# Side-chain replacements in a minibinder against acetyl-CoA carboxylase carboxyl transferase subunit beta

The target was bacterial acetyl-CoA carboxylase carboxyl transferase subunit beta.

Target sequence: MSDQAPILAASAVVRDEQERILLVQRANPPDKGCWTLPGGRVDPGETLEQAAIREVFEETGLVIRIVRELGQLDVPDGKGGIYEIHDFLAEKIDGKAVAGDDAAAIGWFRNDELSKLPLTPDLLQYLNRYGVYS

Starting binder sequence: GLDDLTPIQRERLQNLDLRPYRARVRAASREDIEEHLEYVRRGVEEPIVAKDPVLRLRFERGIGILEEALRER

Computed backbone of the complex, before any changes:
């Protein structure tokens, strides 16, 4: 029987005006150098949406508006626990959002570019399931 | 303000790491900083940000970084 509560996390599929998706590149193992959605653990006292907004701002400097929840997945944390990850569809707020360019750590990608990137495991499968990747 | 935060909210604020953001701002042009500052000022008015004291403080600290960078240019 499992007696460990899952670790809550939130991430966002952020679209710009050109319908590109915001990805961040992992700096550390596991999957160093792979691209994934911005996101992270939910802090105590934080809602899932607040966590997604906070993590996107901390990782990219972007301010987002949550559109809706897309879904949830449970991922082993590699230490006997489970991440319960909630993914949100989001839009960046209009106008130029990012101070400076950080091609080493963040990027905007069209849907047709995603299959050519080194992505974290199963990301395309989840984006397809959510209806945000064709 | 800080005086109004619960212990858990204060813990959330202690975990703030804006060092990568600060580095990106230092690399940016004056024009990009000015546009981004206006952008973040609009963003802090989003209801979910504005009504969460911790999240608002994190965004306001971002604004402070941008304003400092403009003063130094």
């Amino acid at each position: 029987m499992s007696d460990q509560a899952p670790i809550l996390a939130a991430s966002a599929v952020v679209r710009d005006e050109q319908e590109r998706i915001l990805l961040v590149q992992r700096a550390n193992p596991p999957d160093k150098g792979c691209w994934t959605l911005p996101g992270g653990r939910v802090d105590p006292g934080e809602t899932l949406e607040q966590a997604a907004i906070r993590e996107v701002f901390e990782e990219t400097g972007l301010v987002i508006r949550i559109v809706r929840e897309l879904g949830q997945l449970d991922v082993p944390d590699g230490k006997g626990g489970i991440y319960e990850i909630h993914d949100f569809l989001a839009e960046k707020i209009d106008g130029k959002a990012v101070a400076g360019d950080d091609a080493a750590a963040i990027g905007w990608f069209r849907n047709d570019e995603l299959s050519k990137l080194p992505l974290t495991p199963d990301l395309l499968q989840y984006l397809n399931r959510y209806g945000v990747y064709s | 303000g800080l005086d109004d935060l619960t212990p858990i909210q204060r813990e959330r604020l202690q975990n703030l790491d804006l060092r990568p953001y600060r580095a990106r701002v230092r690399a940016a042009s004056r024009e990009d900083i000015e546009e981004h500052l206006e952008y973040v000022r609009r963003g802090v008015e989003e209801p979910i940000v504005a009504k969460d004291p911790v999240l608002r403080l994190r965004f306001e600290r971002g604004i402070g970084i941008l304003e400092e960078a403009l003063r130094e240019r």

All structures and effects reported here are model predictions, plausible but untested by experiment.

## Binder helix 3 and the loop after helix 1

The mutant combining Ala28Trp, Asp32Asn and Tyr39Asp was predicted to diminish binding relative to the starting design, which remained the current lead. No reliable pose emerged. Binder Tyr39 had lain against target Leu62, Val63, Ile93 and Asp94, hydrogen bonding to the backbone of Val63 and Ile93, and a short, charged aspartate probably suited this site poorly. However, the replacements also removed binder Asp32's salt bridge to target Lys96 and added bulk near target Ala99.

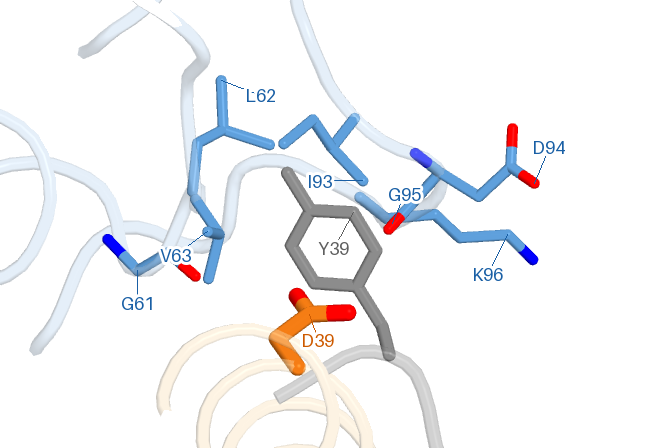
Tyr39Asp beside target Leu62, Val63 and Ile93, with the old side chain gray, the new one orange and target residues blue. In every panel, a dashed line is a polar contact in that particular model; the text counts only contacts that most of the models share.

Leu16Arg with Tyr21Phe was predicted to boost binding greatly, and this mutant became the current lead. Binder Leu16 had merely rested against target Glu58, whereas arginine formed salt bridges to both Asp43 and Glu58, despite lying against the target's like-charged Arg54. Binder Phe21 kept the tyrosine's contacts with target Phe57 and Gly61. The new charge pairs offered the likelier explanation, although neither replacement was tested alone.

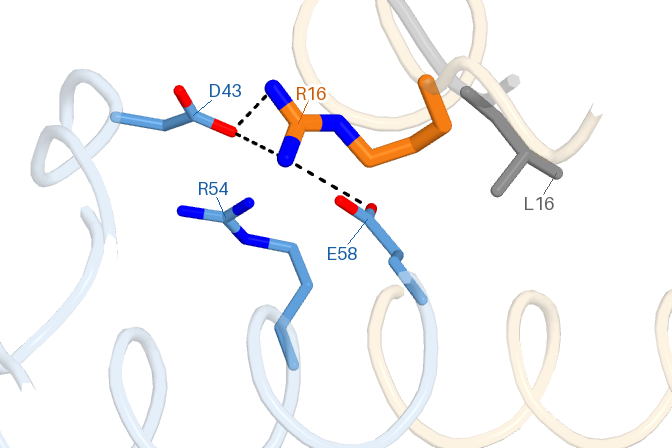
Leu16Arg among target Asp43, Arg54 and Glu58.

A sharp drop in binding was predicted for Arg16Phe with Tyr39Lys, which left no dependable pose. Phenylalanine could not retain binder Arg16's salt bridges, and lysine lacked the flat ring that had covered target Leu62, Val63 and Ile93 through Lys96.

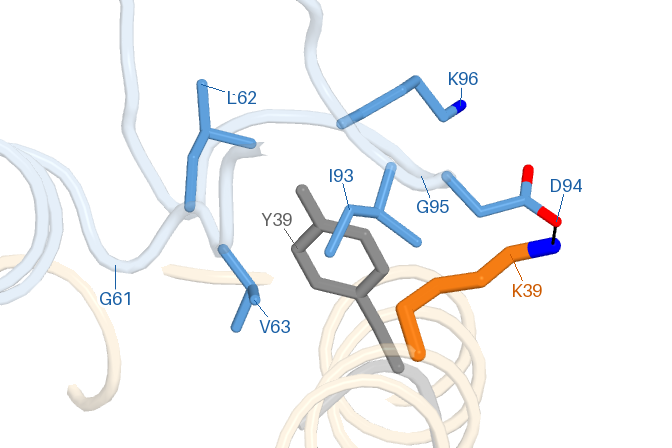
Tyr39Lys near target Leu62, Val63 and Ile93 through Lys96.

## Around target Phe57 and Thr60

Ala28Ser with Phe59Tyr was predicted to diminish binding. Binder residue 28 touched target Val98 before and after, while Tyr59 kept target Phe57 and Val63 but lost Ile53. A hydroxyl may have been unwelcome on this nonpolar patch, and new contacts from binder Arg24 to target Ala99 and Ile106 evidently did not compensate.

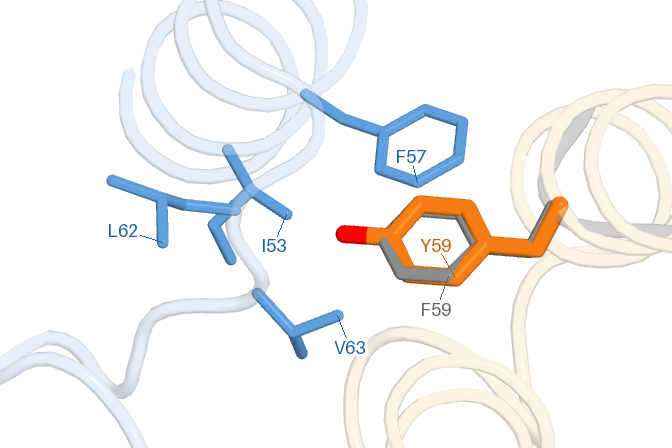
Phe59Tyr beside target Ile53, Phe57 and Val63.

Pairing Arg24Glu with Glu46Asp greatly diminished predicted binding, and the mutant could not be placed with confidence. Binder Arg24 had hydrogen bonded to the backbone of target Glu59 and Thr60, probably through carbonyl oxygens that glutamate would repel. Shortening binder Glu46 may also have strained its salt bridge to target Arg65 and its contact with Ile93.

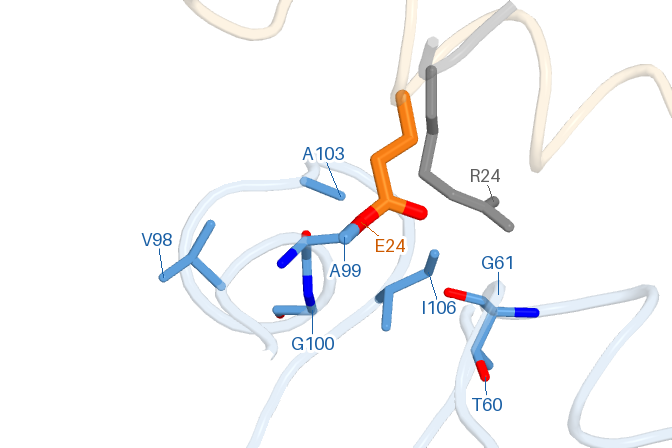
Arg24Glu near target Thr60, Gly61 and Ile106.

The mutant carrying Arg24Gln, Glu46Ala and Leu55Tyr was likewise predicted to diminish binding severely, with no trustworthy pose. It gave up both the arginine and the charge that had paired with target Arg65, and put a large ring where binder Leu55 had fitted against target Gln50 and Arg54.

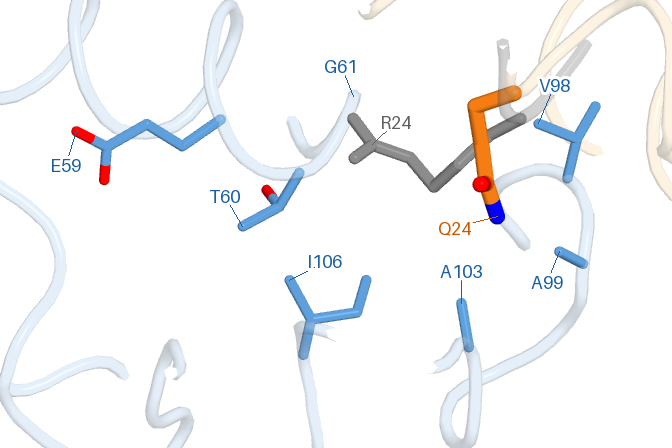
Arg24Gln, overlaid on the earlier design's pose, near target Glu59, Thr60 and Gly61.

Arg24Gln with Asp52Glu was predicted to diminish binding, though less drastically. Binder Gln24 touched target Gly100 but lost the backbone hydrogen bonds, while Glu52 preserved the aspartate's hydrogen bond to target Gln50. Binder Arg12 also lost its salt bridge to target Glu46. Because a pose survived here, Arg24Gln alone probably did not explain the preceding collapse.

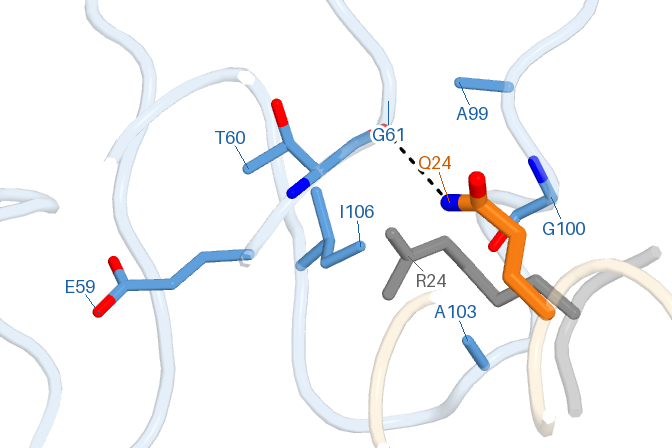
Arg24Gln beside target Glu59, Thr60 and Gly100.

For Arg24Tyr, Arg42His and Phe59Tyr together, predicted binding fell steeply and the pose became uncertain. The two binder arginines had reached the target backbone, Arg24 at Glu59 and Thr60 and Arg42 at Asp94, and rigid rings probably could not reproduce those hydrogen bonds. Tyr59 again brought a hydroxyl to the nonpolar patch.

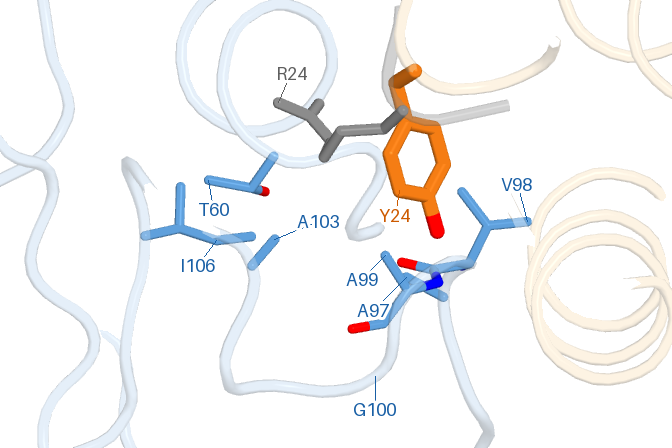
Arg24Tyr, overlaid on the earlier design's pose, near target Thr60, Ala99 and Ile106.

## The acidic loop and the neighboring nonpolar surface

Arg12Tyr with Phe21Tyr was predicted to diminish binding greatly, yielding no reliable complex. Binder Arg12 had formed a salt bridge to target Glu46, which tyrosine could not supply. Tyr21 had already been accommodated against target Phe57 and Gly61 in the starting design, so suspicion fell mainly on position 12.

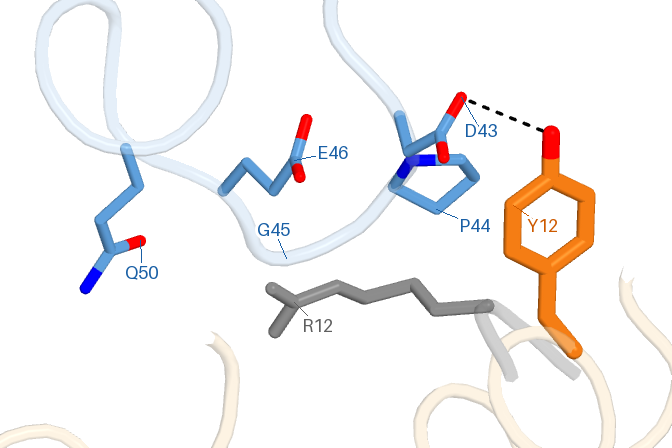
Arg12Tyr beside target Asp43, Pro44, Gly45 and Glu46.

A large loss of predicted binding also followed Arg16Tyr, Arg24Met and Tyr39Ser, again without a credible pose. The mutant surrendered the binder side chains that had paired with target Asp43 and Glu58, bonded to the Glu59 and Thr60 backbone, and covered Leu62 and Val63. Their separate contributions could not be resolved.

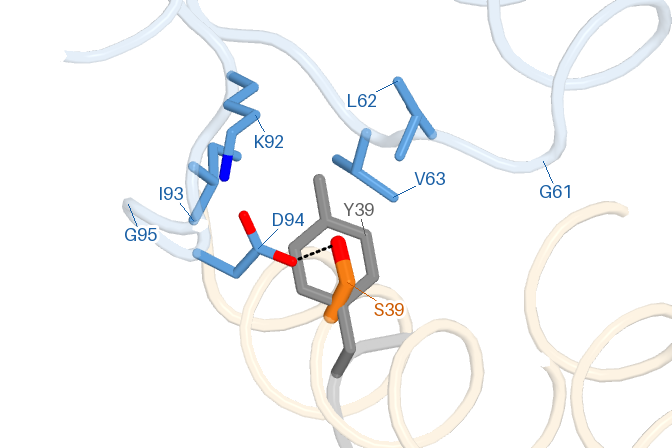
Tyr39Ser near target Leu62, Val63 and Ile93.

Gln9Glu with Phe59Leu was predicted to boost binding, and both replacements entered the current lead. Binder residue 9 had no persistent target contact in either form. Binder Leu59 kept target Phe57 and Val63, while binder Leu55 took up the contact with Ile53. Binder Arg12 switched its salt bridge from target Glu46 to Asp43, and Tyr39 lost its hydrogen bond to target Ile93. Since tyrosine at 59 had also lost Ile53, a compact, wholly nonpolar side chain may have mattered more than that contact.

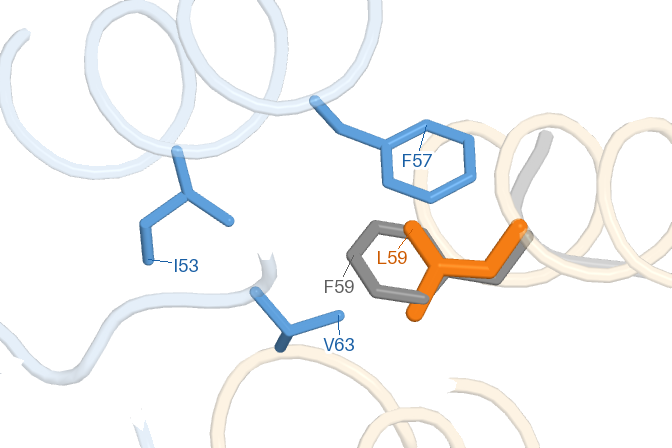
Phe59Leu beside target Ile53, Phe57 and Val63.

## The surface near target Val98 and binder helix 5

Asp32Ala with Gly62Ala was predicted to diminish binding substantially. Binder residue 32 only grazed target Val98 either way, and Ala62 made fuller contact with target Phe57 than glycine had. Elsewhere, binder Val40 lost target Phe57, Leu18 lost target Glu58, and Arg12 lost its bridge to target Asp43, although Arg16 gained one to target Glu55. The local contacts did not explain so large a decline.

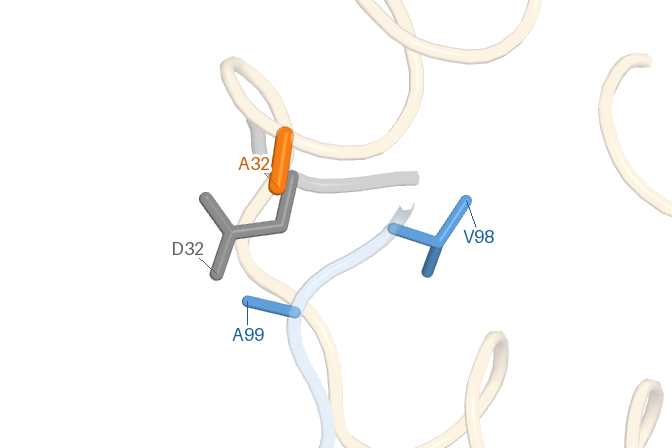
Asp32Ala near target Val98 and Ala99.

Binding was predicted to diminish sharply with Arg12Trp and His36Tyr. Binder Trp12 made no lasting contact, forfeiting the salt bridge to target Asp43. Binder His36 had hydrogen bonded to the backbone of target Gly61, whereas the longer tyrosine lay against Lys96, Ala97 and Val98 without that bond. Aromatic bulk apparently made a poor substitute for these polar interactions.

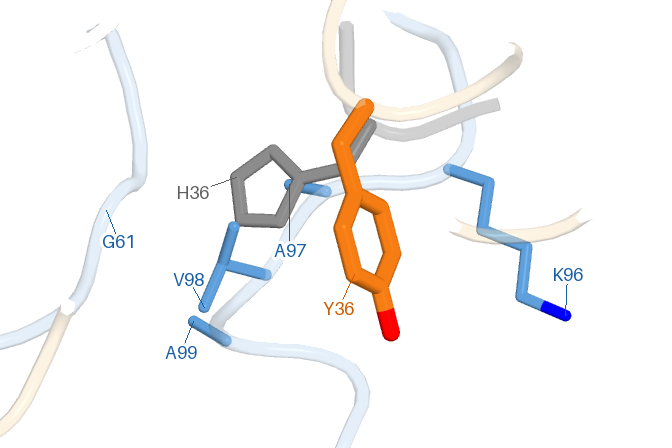
His36Tyr among target Gly61, Lys96, Ala97 and Val98.

Asp32Ala, Arg58Ser and Gly62Ala together were predicted to boost binding, making this mutant the current lead. The two alanines again grazed target Val98 and met Phe57, respectively. Binder Ser58 gave up arginine's salt bridge to target Glu58, while binder Ile8 gained target Pro44 and Arg12 moved from target Asp43 to Gly45 and Glu46. As the alanines alone had fared badly, Arg58Ser accounted for the reversal in this background. It may have relieved crowding of positive charge near binder Arg16 and target Arg54.

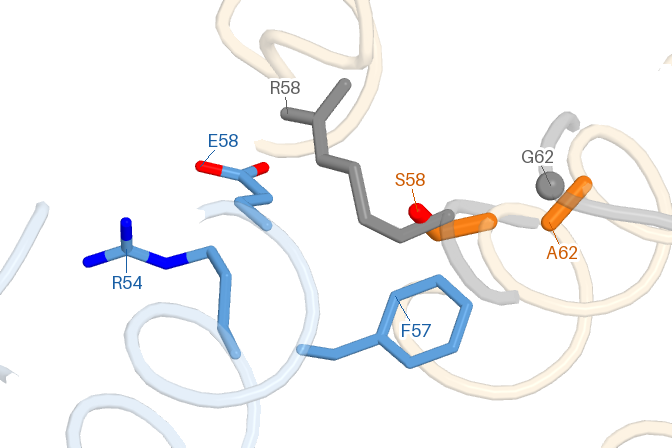
Arg58Ser and Gly62Ala beside target Arg54, Phe57 and Glu58.

## The margins near target Ile53 and Lys96

A boost in binding was predicted for Ile48Met, Lys51Arg and Glu60Leu, and all three passed into the current lead. Binder Met48 touched target Ile53 as isoleucine had, and binder positions 51 and 60 stayed out of steady contact. Binder Arg16 acquired a further salt bridge, to target Glu46, but the contacts did not reveal which replacement was responsible.

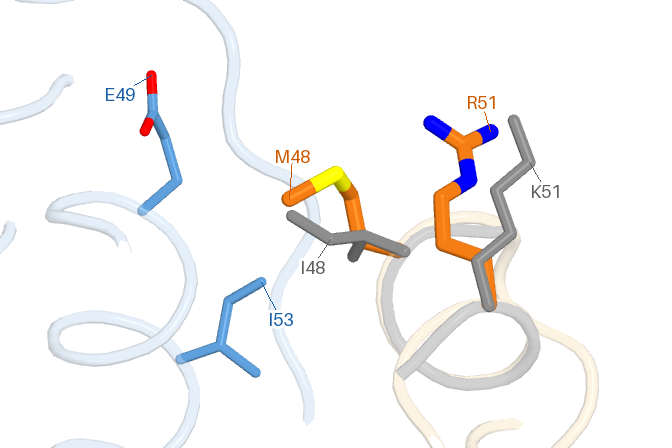
Ile48Met and Lys51Arg near target Glu49 and Ile53.

The mutant with Leu18Lys, Ala32Glu and Glu35Gln was predicted to diminish binding greatly. Binder Lys18 lost leucine's contact with target Phe57, Gln35 drew away from target Lys96, and residue 32 still only brushed target Val98. Binder Asp17 lost its backbone hydrogen bond to target Glu58, and Arg16 ceded its bridge with target Glu46 to Arg12. A charge in place of nonpolar Leu18 may have unsettled this binder loop.

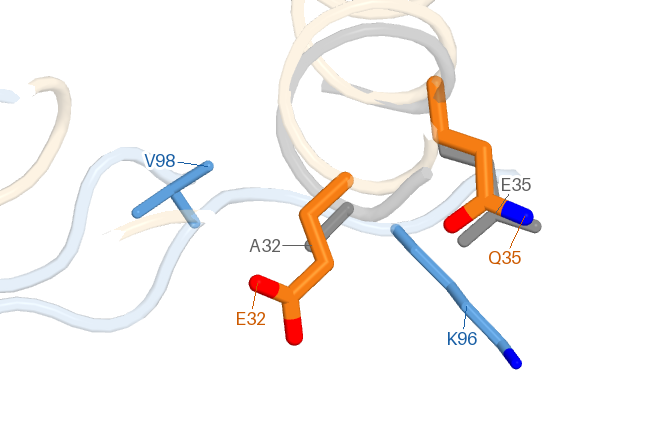
Glu35Gln and Ala32Glu near target Lys96 and Val98.

## Requirements of the interface

The best design carried Gln9Glu, Leu16Arg, Tyr21Phe, Asp32Ala, Ile48Met, Lys51Arg, Arg58Ser, Phe59Leu, Glu60Leu and Gly62Ala. It had a confidently modelled interface and was predicted to bind far better than the starting design.

Final binder sequence: GLDDLTPIERERLQNRDLRPFRARVRAASREAIEEHLEYVRRGVEEPMVARDPVLRLSLLRAIGILEEALRER

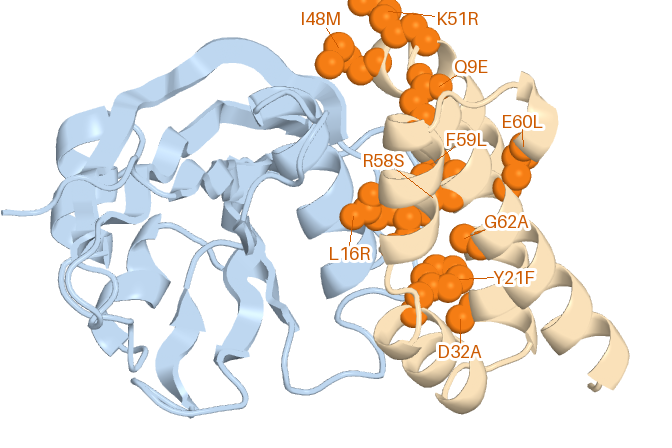
The final complex, with the target pale blue, the binder pale orange and side chains that differ from the start as orange spheres.

The predictions favored a nonpolar center, with binder Leu18, Phe21, Val40, Leu59 and Ala62 around target Phe57, and binder Met48 and Leu55 on target Ile53. Binder Tyr39 supplied a broad ring across target Leu62, Val63 and Ile93 through Ala97. Around this center they favored binder Arg16 facing target Asp43, Glu46 and Glu58, with binder Arg12 nearby, and binder Glu46 opposite target Arg65. Binder Arg24, His36 and Arg42 provided hydrogen bonds to the target backbone.

Although replacements were always tested in groups, the predictions argued against aromatic residues at binder positions 12 and 16, against giving up Arg24 or Tyr39, and against lysine at 18 or tyrosine at 59. With alanines at 32 and 62, they preferred a small neutral residue to arginine at binder position 58, even at the cost of a salt bridge.